Mutating an antibody Fv against a CdiI immunity protein domain-containing protein

The target is a CdiI immunity protein domain-containing protein, with this sequence: MTMKRVLLKGEFFAEWDGTLDEAAALAGVPVGDLAFHPDDLLAEVQELRRQAYRTESDPLRLEAEFDAIATGTEPDLEAWVAAVQAIKERYPLPQS

The starting Fv, numbered sequentially along each chain: VH: DVQLQESGPSLVKPSQTLSLTCSVTGDSISNNDWSWIRKFPGNRLEYMGYVSKDGSTYYNPSLKSRISITRDTSKNQYYLDLNSVTTEDTATYYCANFYLDYWGQGTLVTVSA VL: DIVLTQSPATLSVTPGNSVSLSCRASQSVFDELHWYQQKSHESPRLLIKFVSYLNSGIPSRFSGSGSGTDFTLSINSVETEDFGMYFCQQGVFTPFTFGGGTKLEIK

Folding the sequences together gives this model.
């Protein structure tokens, strides 16, 4: 969990590394009045995706590119595309 | 606030090594991954590579092992070395974080006899 | 490498009018498409992340749309400070690549 800015009715309230439910309980406010700062949500997704790309999808693309060189063909990127799609479904961008 | 500033010579002769420094303030370089990018005359941008927080590196294959990116955590600086330069390496060089959301001011390096 | 093709190369506009800038990728870059502005003698400035997310401090007259291979940066009611170069950038696979740029200039 990374520290994220929490907004109370749209204004900066606190930095928090837990859930909004926990923050609401601790602060004595309705959870519906709290939100994480959208830039911090986006940065969190970006980092989660990067870690997954490095271990799950990047090796598939590198293998396809190596195989294409070895056989004198164009790379077959189907496995890479499928892996990237799966990662993006696992870590969707926050709603704007 | 994290700030980056490039420094180094503005003129380099062909066949020499271009060496630049990025000085980072406002955070430890051990906490992030750091990139080098260059912009050629005619507005073409090229991603050159990065050094990661664990010290590993990535280099654009287009630079054909001429590139080295290193760092010195005690000085809070990271470095670009580009070997065997030609006039085609004339560009403005930028340091930036890995995600390219904040950049240094850039430094023009001219490669000329 | 993933090639990004921007069009038009130059766009002349009278302040107050709206414009759209195109970026097309040689293969899907999914939602990993980012937009930068660069004015003369300045470093690139991140405008939009992930197709449509406005970076902090960027005026709301900027917006982005698209997916996959076809992306648009829109500027509603161009202001004089908006003139300069605009670049798209893909972040899905290294090396990251940039478009060739669109120059926005006063008509």
């Amino acid at each position: 969990m990374t520290m994220k800015r929490v907004l109370l009715k749209g204004e900066f309230f606190a930095e928090w590394d837990g859930t909004l439910d926990e923050a609401a309980a601790l602060a004595g406010v309705p959870v519906g009045d709290l939100a994480f700062h959208p830039d911090d949500l986006l940065a969190e997704v970006q980092e989660l995706r990067r870690q997954a790309y490095r271990t799950e999808s990047d090796p598939l693309r590198l293998e396809a590119e190596f195989d294409a060189i070895a056989t004198g063909t164009e790379p077959d990127l189907e496995a890479w595309v499928a892996a990237v799609q799966a990662i993006k479904e696992r870590y969707p961008l926050p709603q704007s | 606030d994290v700030q980056l500033q490039e420094s180094g010579p503005s003129l380099v002769k062909p066949s020499q090594t271009l060496s630049l420094t990025c000085s980072v303030t406002g955070d430890s370089i051990s906490n992030n991954d750091w990139s080098w990018i260059r912009k050629f005359p005619g507005n073409r941008l090229e991603y050159m590579g990065y050094v990661s927080k664990d010290g590993s590196t990535y280099y654009n294959p287009s630079l054909k092992s001429r590139i080295s990116i290193t760092r010195d955590t005690s000085k809070n600086q990271y470095y670009l070395d580009l070997n065997s330069v030609t006039t085609e390496d004339t560009a403005t060089y930028y340091c930036a974080n890995f995600y390219l959301d904040y950049w240094g001011q850039g430094t023009l390096v001219t490669v000329s006899a | 490498d993933i090639v990004l093709t921007q069009s038009p190369a130059t766009l002349s506009v009278t302040p107050g009018n709206s414009v759209s800038l195109s970026c097309r990728a040689s293969q899907s870059v999914f939602d990993e498409l980012h937009w930068y502005q660069q004015k003369s003698h300045e470093s690139p400035r991140l405008l939009i992340k992930f197709v449509s997310y406005l970076n902090s401090g960027i005026p709301s007259r900027f917006s982005g749309s698209g997916s996959g291979t076809d992306f648009t940066l829109s500027i509603n009611s161009v202001e004089t400070e908006d003139f300069g170069m605009y670049f798209c950038q893909q972040g899905v696979f290294t090396p990251f690549t940039f478009g060739g740029g669109t120059k926005l200039e006063i008509k």

All structures and binding effects here are predictions from modelled interfaces, not measurements.

Step 1. Heavy F98Y + light Y53F + light F93L changes three aromatic residues. Heavy Phe98 rests on target Arg50, light Tyr53 on target Leu42, and light Phe93 across target Asp58, Arg61 and Leu62. The variant is likely a poorer binder than the running best, the starting Fv. Heavy Tyr98 adds a hydrogen bond to Arg50, and light Phe53 extends to target Leu93 and Ser96. However, light Leu93 keeps only Arg61, and light Ser56 loses its hydrogen bond to target Asp39. The losses may outweigh the gains, though no single mutation can be blamed.

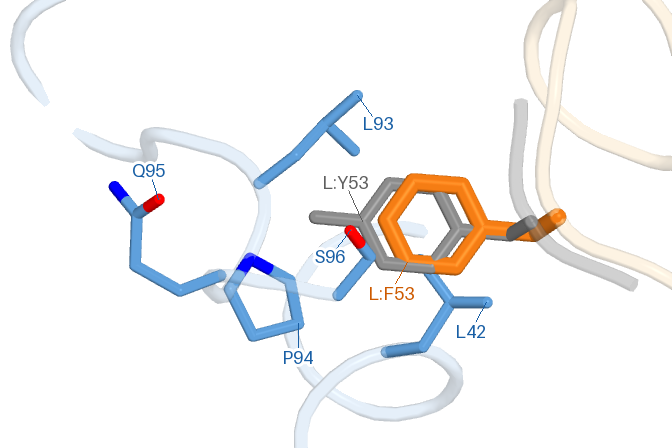
Light Y53F beside target Leu42, Leu93 and Ser96, with the old side chain gray, the new one orange and target residues blue. The close-ups each come from a single predicted structure, whose polar contacts are dashed; some don't hold up in repeat predictions, and the text doesn't count them.

Step 2. Heavy Y50W enlarges a CDR-H2 tyrosine that only grazes target Arg50. Predicted binding weakens relative to the running best. Tryptophan also just brushes the arginine, so the bigger ring buys no new contact. The contacts do not explain the decline, and the starting Fv stays.

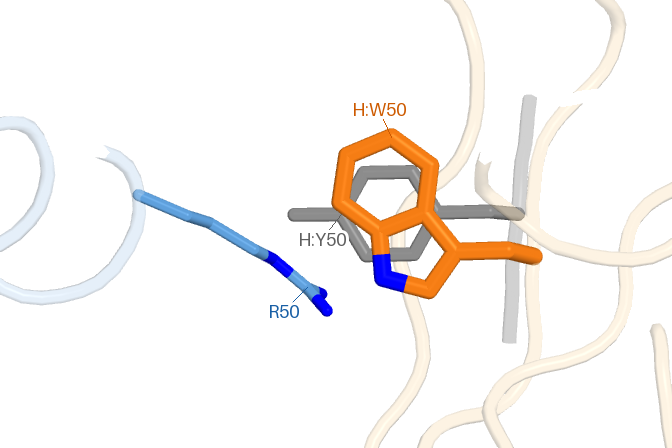
Heavy Y50W next to target Arg50.

Step 3. Light T94A trims a CDR-L3 threonine that has no lasting contact with the target. This variant is expected to associate more readily and becomes the running best. Alanine makes no steady contact either, and the hydrogen bond from light Ser56 to target Asp39 disappears, so the contacts cannot account for the gain. An indirect effect on neighboring light Phe93 is possible.

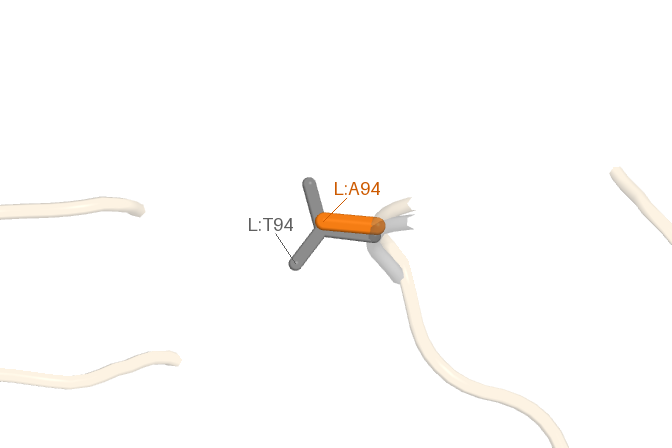
Light T94A, with no target residue near enough to draw.

Step 4. Light F30W + E32K + F50Q alters CDR-L1 and CDR-L2. Light Phe30 lies against target Trp80, Val81, Val84 and Lys88, light Glu32 hydrogen-bonds to target Tyr53, and light Phe50 covers target Leu42, Gln46 and Leu93. The result is likely a far poorer binder than the running best. No reliable pose emerges, so new contacts cannot be read. Crowding one greasy patch, making another polar and reversing a charge could each contribute.

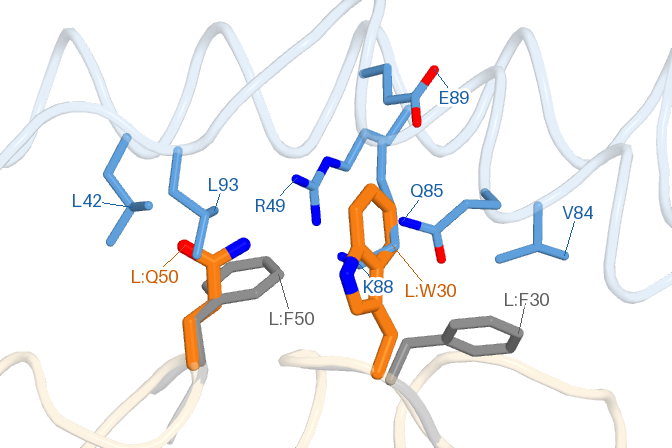
Light F30W and F50Q laid onto the earlier pose, near target Leu42, Val84, Lys88 and Leu93.

Step 5. In heavy D33N + heavy F98W + light F30L, the heavy mutations both concern target Arg50, which forms a salt bridge with Asp33 and leans against Phe98. Light Phe30 covers the patch around target Trp80 and Val84. Predicted binding falls sharply, and the Fv cannot be placed with confidence. Asparagine keeps aspartate's shape without its charge, while leucine offers less surface than phenylalanine. Either could matter, as could the tryptophan's bulk.

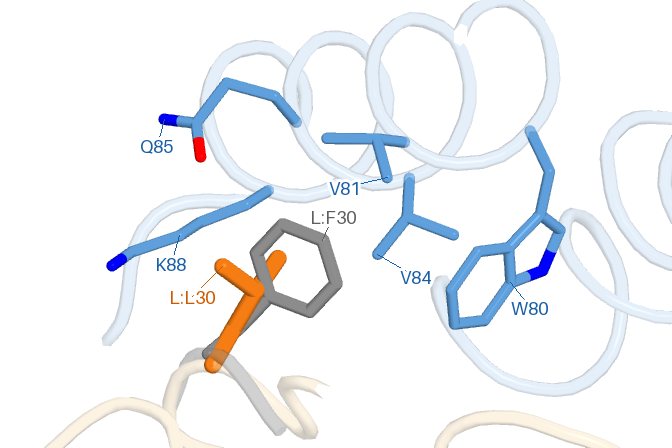
Light F30L among target Trp80, Val81, Val84, Gln85 and Lys88.

Step 6. Heavy D33G + light S28D + light S56D replaces the salt-bridge partner of target Arg50 and two serines, light Ser28 skimming target Trp80 and light Ser56 skimming target Asp39. The variant is expected to associate much less readily than the running best. Heavy Gly33 makes no steady contact, heavy Tyr99 slips off Arg50, and light Asp56 puts a negative charge beside Asp39. Light Asp28 stays marginal. New contacts elsewhere, including a hydrogen bond from heavy Ser56 to target Arg54, do not compensate. The missing salt bridge and the repulsion are plausible causes.

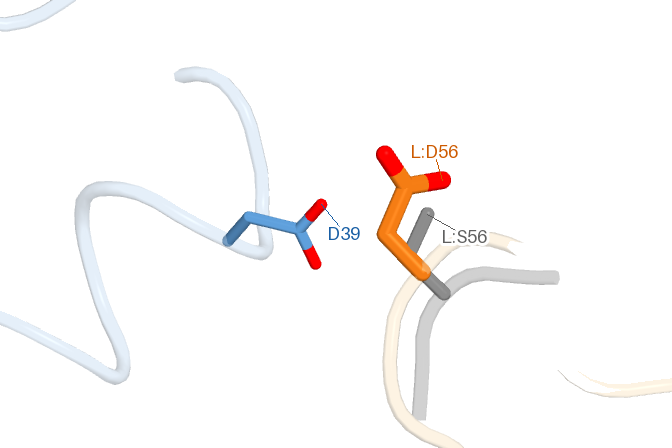
Light S56D beside target Asp39.

Step 7. Heavy D33W + light E32V + light V92M swaps heavy Asp33, paired with target Arg50, light Glu32, bonded to target Tyr53, and light Val92, which touches target Trp80. This is likely a much poorer binder, and its pose is uncertain. Tryptophan cannot form a salt bridge and valine's side chain cannot hydrogen-bond, so greasy residues probably suit these polar sites badly. The methionine's share is unknown.

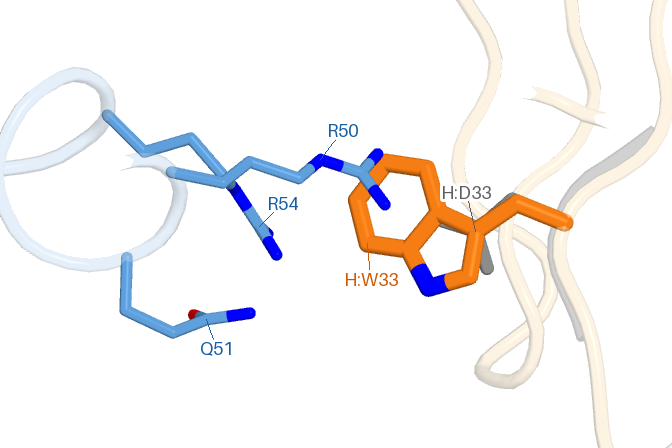
Heavy D33W overlaid on the earlier pose, with target Arg50, Gln51 and Arg54.

Step 8. Next is heavy S52P + light D31R + light F93K. Heavy Ser52 sits at the fringe of target Arg50, light Asp31 forms salt bridges with target Arg49 and Lys88, and light Phe93 spans target Asp58, Arg61 and Leu62. Computed binding is greatly weakened, with no dependable pose. In the earlier arrangement, light Arg31 would face positive charges and light Lys93 would lie near Arg61, which suggests repulsion. Proline might also distort CDR-H2.

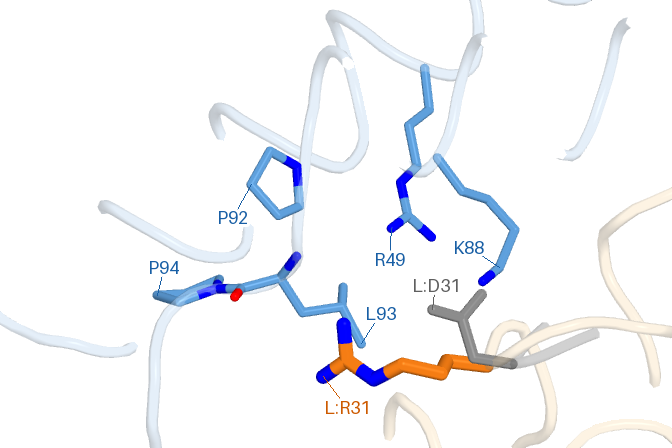
Light D31R superimposed on the earlier pose, near target Arg49, Lys88 and Leu93.

Step 9. Light S28W + D31L + Y53F changes light Ser28 at the edge of target Trp80, light Asp31 by target Arg49 and Lys88, and light Tyr53, which here touches target Leu42 and hydrogen-bonds to the backbone of target Asp39. Association is predicted to be far less favorable, and the model finds no convincing placement. Leucine would leave the basic pair without its acid, and phenylalanine lacks tyrosine's hydroxyl. Those losses may matter, but cannot be separated from the added tryptophan.

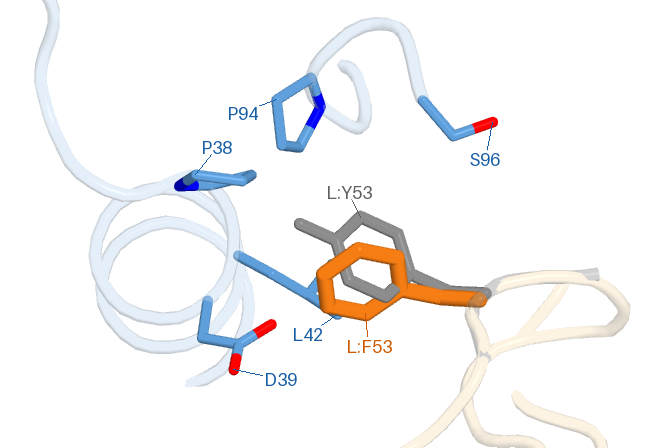
Light Y53F placed on the earlier pose, beside target Asp39, Leu42 and Pro94.

Step 10. Light F30E + F50A + Y53F involves light Phe30, on the target's Trp80 and Val84 patch, and light Phe50 and Tyr53, which share target Leu42. The variant is likely a far poorer binder than the running best and has no trustworthy pose. Glutamate would put charge on a largely nonpolar surface, and alanine is probably too short to cover target Leu42 and Leu93.

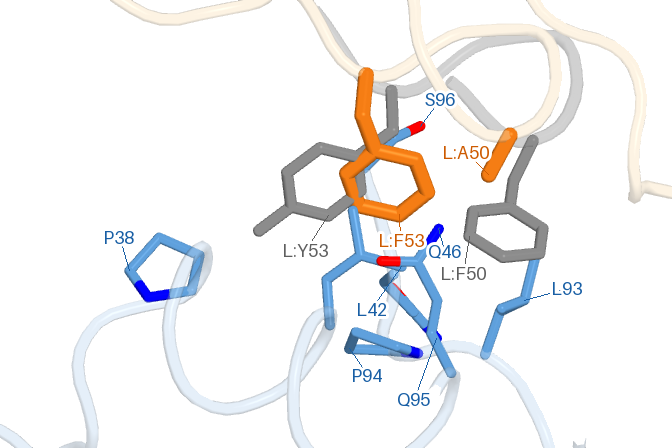
Light Y53F and F50A near target Leu42, Gln46, Leu93 and Pro94.

Step 11. Heavy S56V + light N55Q + light G91S changes residues in CDR-H2, CDR-L2 and CDR-L3, none in steady contact with the target. Predicted binding improves, and all three mutations join light T94A in the running best. Of the new residues, only light Gln55 reaches the target, brushing Asp39 and Leu42. Elsewhere, light Glu32 gains a salt bridge to target Arg49, light Lys49 hydrogen-bonds to target Gln46, and light Ser56 regains its bond to Asp39. The mutations may help existing side chains settle into place, but the credit belongs to the set.

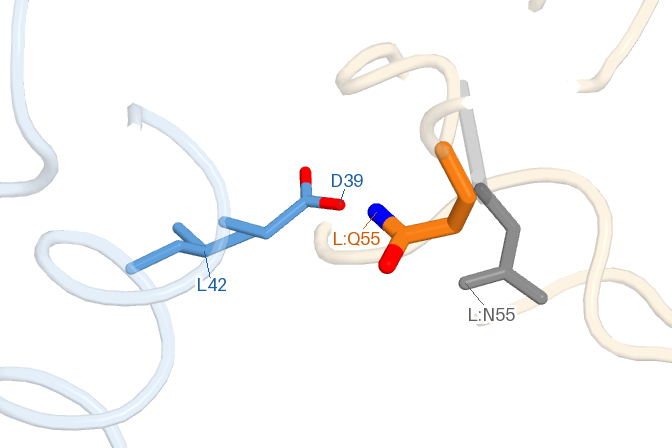
Light N55Q alongside target Asp39 and Leu42.

Step 12. Heavy D54G + light F93L + light P95Q combines two positions without steady target contact and light Phe93, which rests on target Asp58, Arg61 and Leu62. The variant is expected to associate less readily than the running best. Heavy Gly54 and light Gln95 stay out of contact, while light Leu93 touches Arg61 and target Trp80 but gives up Asp58 and Leu62. That lost coverage may be the cost, despite a new hydrogen bond from heavy Tyr99 to the backbone of target Gln46.

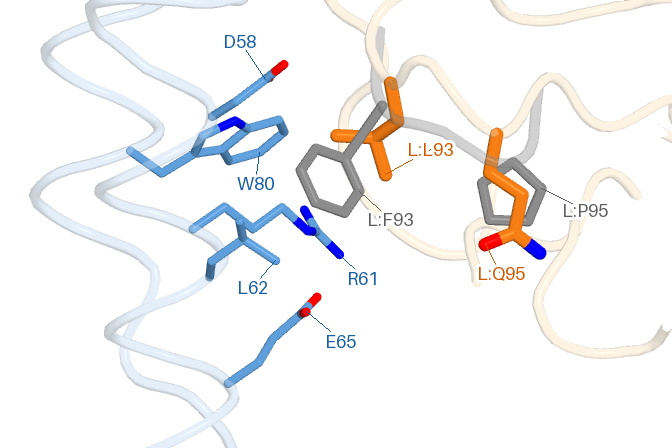
Light F93L and P95Q, with target Asp58, Arg61, Leu62 and Trp80.

Step 13. Light D31S + E32R + V92A replaces light Asp31, paired with target Arg49 and Lys88, light Glu32, which engages Arg49 and target Tyr53, and light Val92, against target Trp80 and Val84. It is likely a much poorer binder, with an unresolved pose. Removing the acids and pointing an arginine toward Arg49 probably turns attraction into repulsion. Alanine would also fill less space.

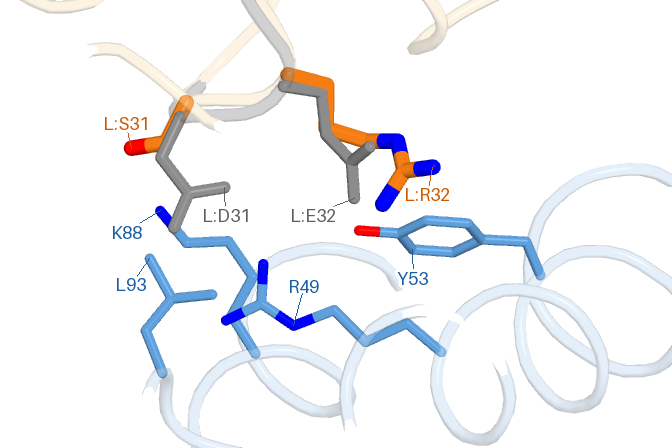
Light E32R and D31S laid over the earlier pose, by target Arg49, Tyr53 and Lys88.

Step 14. Light F93L, on its own, replaces the ring lying across target Asp58, Arg61 and Leu62. Predicted binding drops steeply relative to the running best. Leucine retains only Arg61, and a new hydrogen bond from heavy Tyr99 to the backbone of target Glu47 does not make up for it. This isolates the mutation and suggests that a broad, flat ring fits better than a branched chain. It agrees with steps 1 and 12, though why those combinations suffer less is unclear.

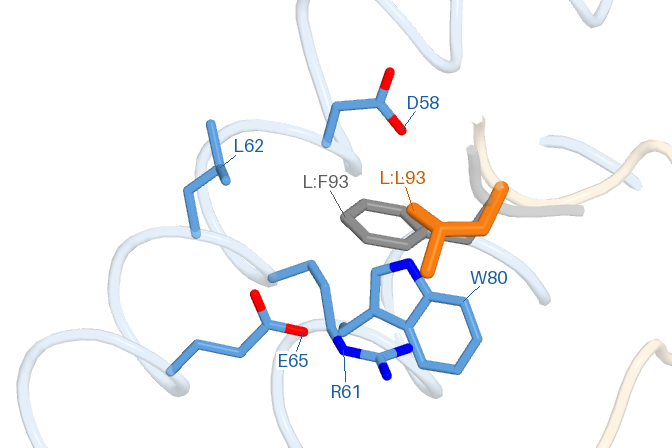
Light F93L facing target Asp58, Arg61 and Leu62.

Step 15. Heavy Y99R + light D31Q + light Q55R changes heavy Tyr99, which lies against target Gln46 and Arg50 and hydrogen-bonds to target Glu47. It also replaces light Asp31, the partner of target Arg49 and Lys88, and light Gln55, just within reach of target Asp39 and Leu42. Association is expected to be far less favorable, and no pose is credible. Despite the target acids nearby, adding arginines and removing an aspartate probably clashes with the many basic residues on this surface.

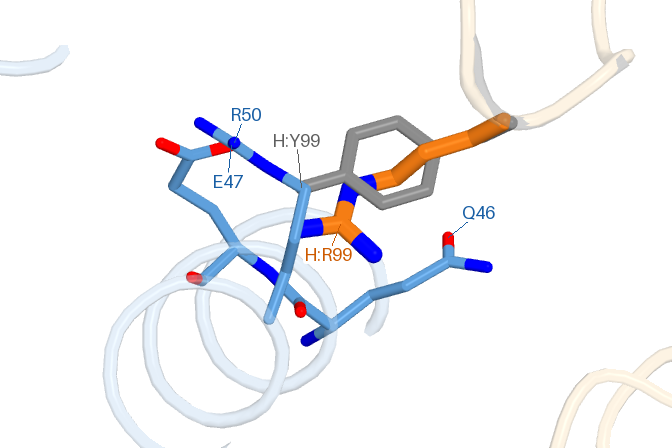
Heavy Y99R set onto the earlier pose, with target Gln46, Glu47 and Arg50.

The best design overall comes from step 11 and carries heavy S56V + light N55Q + light G91S + light T94A. It is predicted to bind better than the starting Fv, with moderate confidence in the modelled interface.

Its sequence is: VH: DVQLQESGPSLVKPSQTLSLTCSVTGDSISNNDWSWIRKFPGNRLEYMGYVSKDGVTYYNPSLKSRISITRDTSKNQYYLDLNSVTTEDTATYYCANFYLDYWGQGTLVTVSA VL: DIVLTQSPATLSVTPGNSVSLSCRASQSVFDELHWYQQKSHESPRLLIKFVSYLQSGIPSRFSGSGSGTDFTLSINSVETEDFGMYFCQQSVFAPFTFGGGTKLEIK

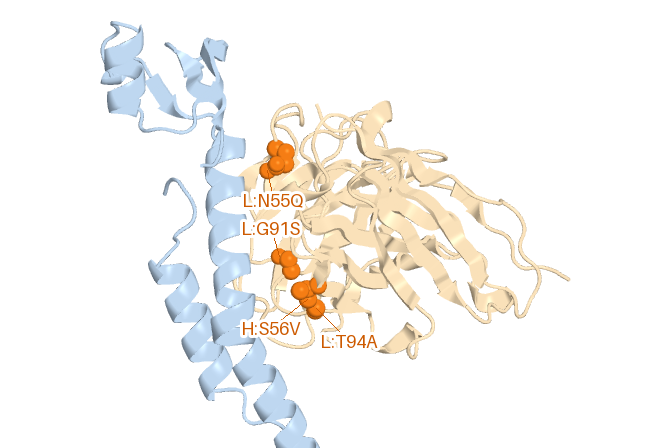
The final complex, with the target pale blue, the Fv pale orange and side chains that differ from the start as orange spheres.

Against this target, the predictions favor acids opposite the basic residues: heavy Asp33 for target Arg50, light Asp31 for target Arg49 and Lys88, and light Glu32 for Arg49 and target Tyr53. They also favor aromatic rings on the neighboring surfaces. Light Phe30 covers the target's Trp80 and Val84 patch, helped by light Val92, while light Phe50 and Tyr53 cover target Leu42 and Leu93. Heavy Phe98 and Tyr99 flank Arg50, and light Phe93 spans target Asp58, Arg61 and Leu62. Of these positions, only light Phe93 is tested alone, so the case for the others rests on combined mutations and modelled contacts.

The predictions argue against neutralizing or reversing those acids, shrinking the rings, placing an acid beside target Asp39, or putting tryptophan at heavy position 50. The predicted gains come from modest substitutions at positions with little or no direct contact, leaving the main contact residues in place.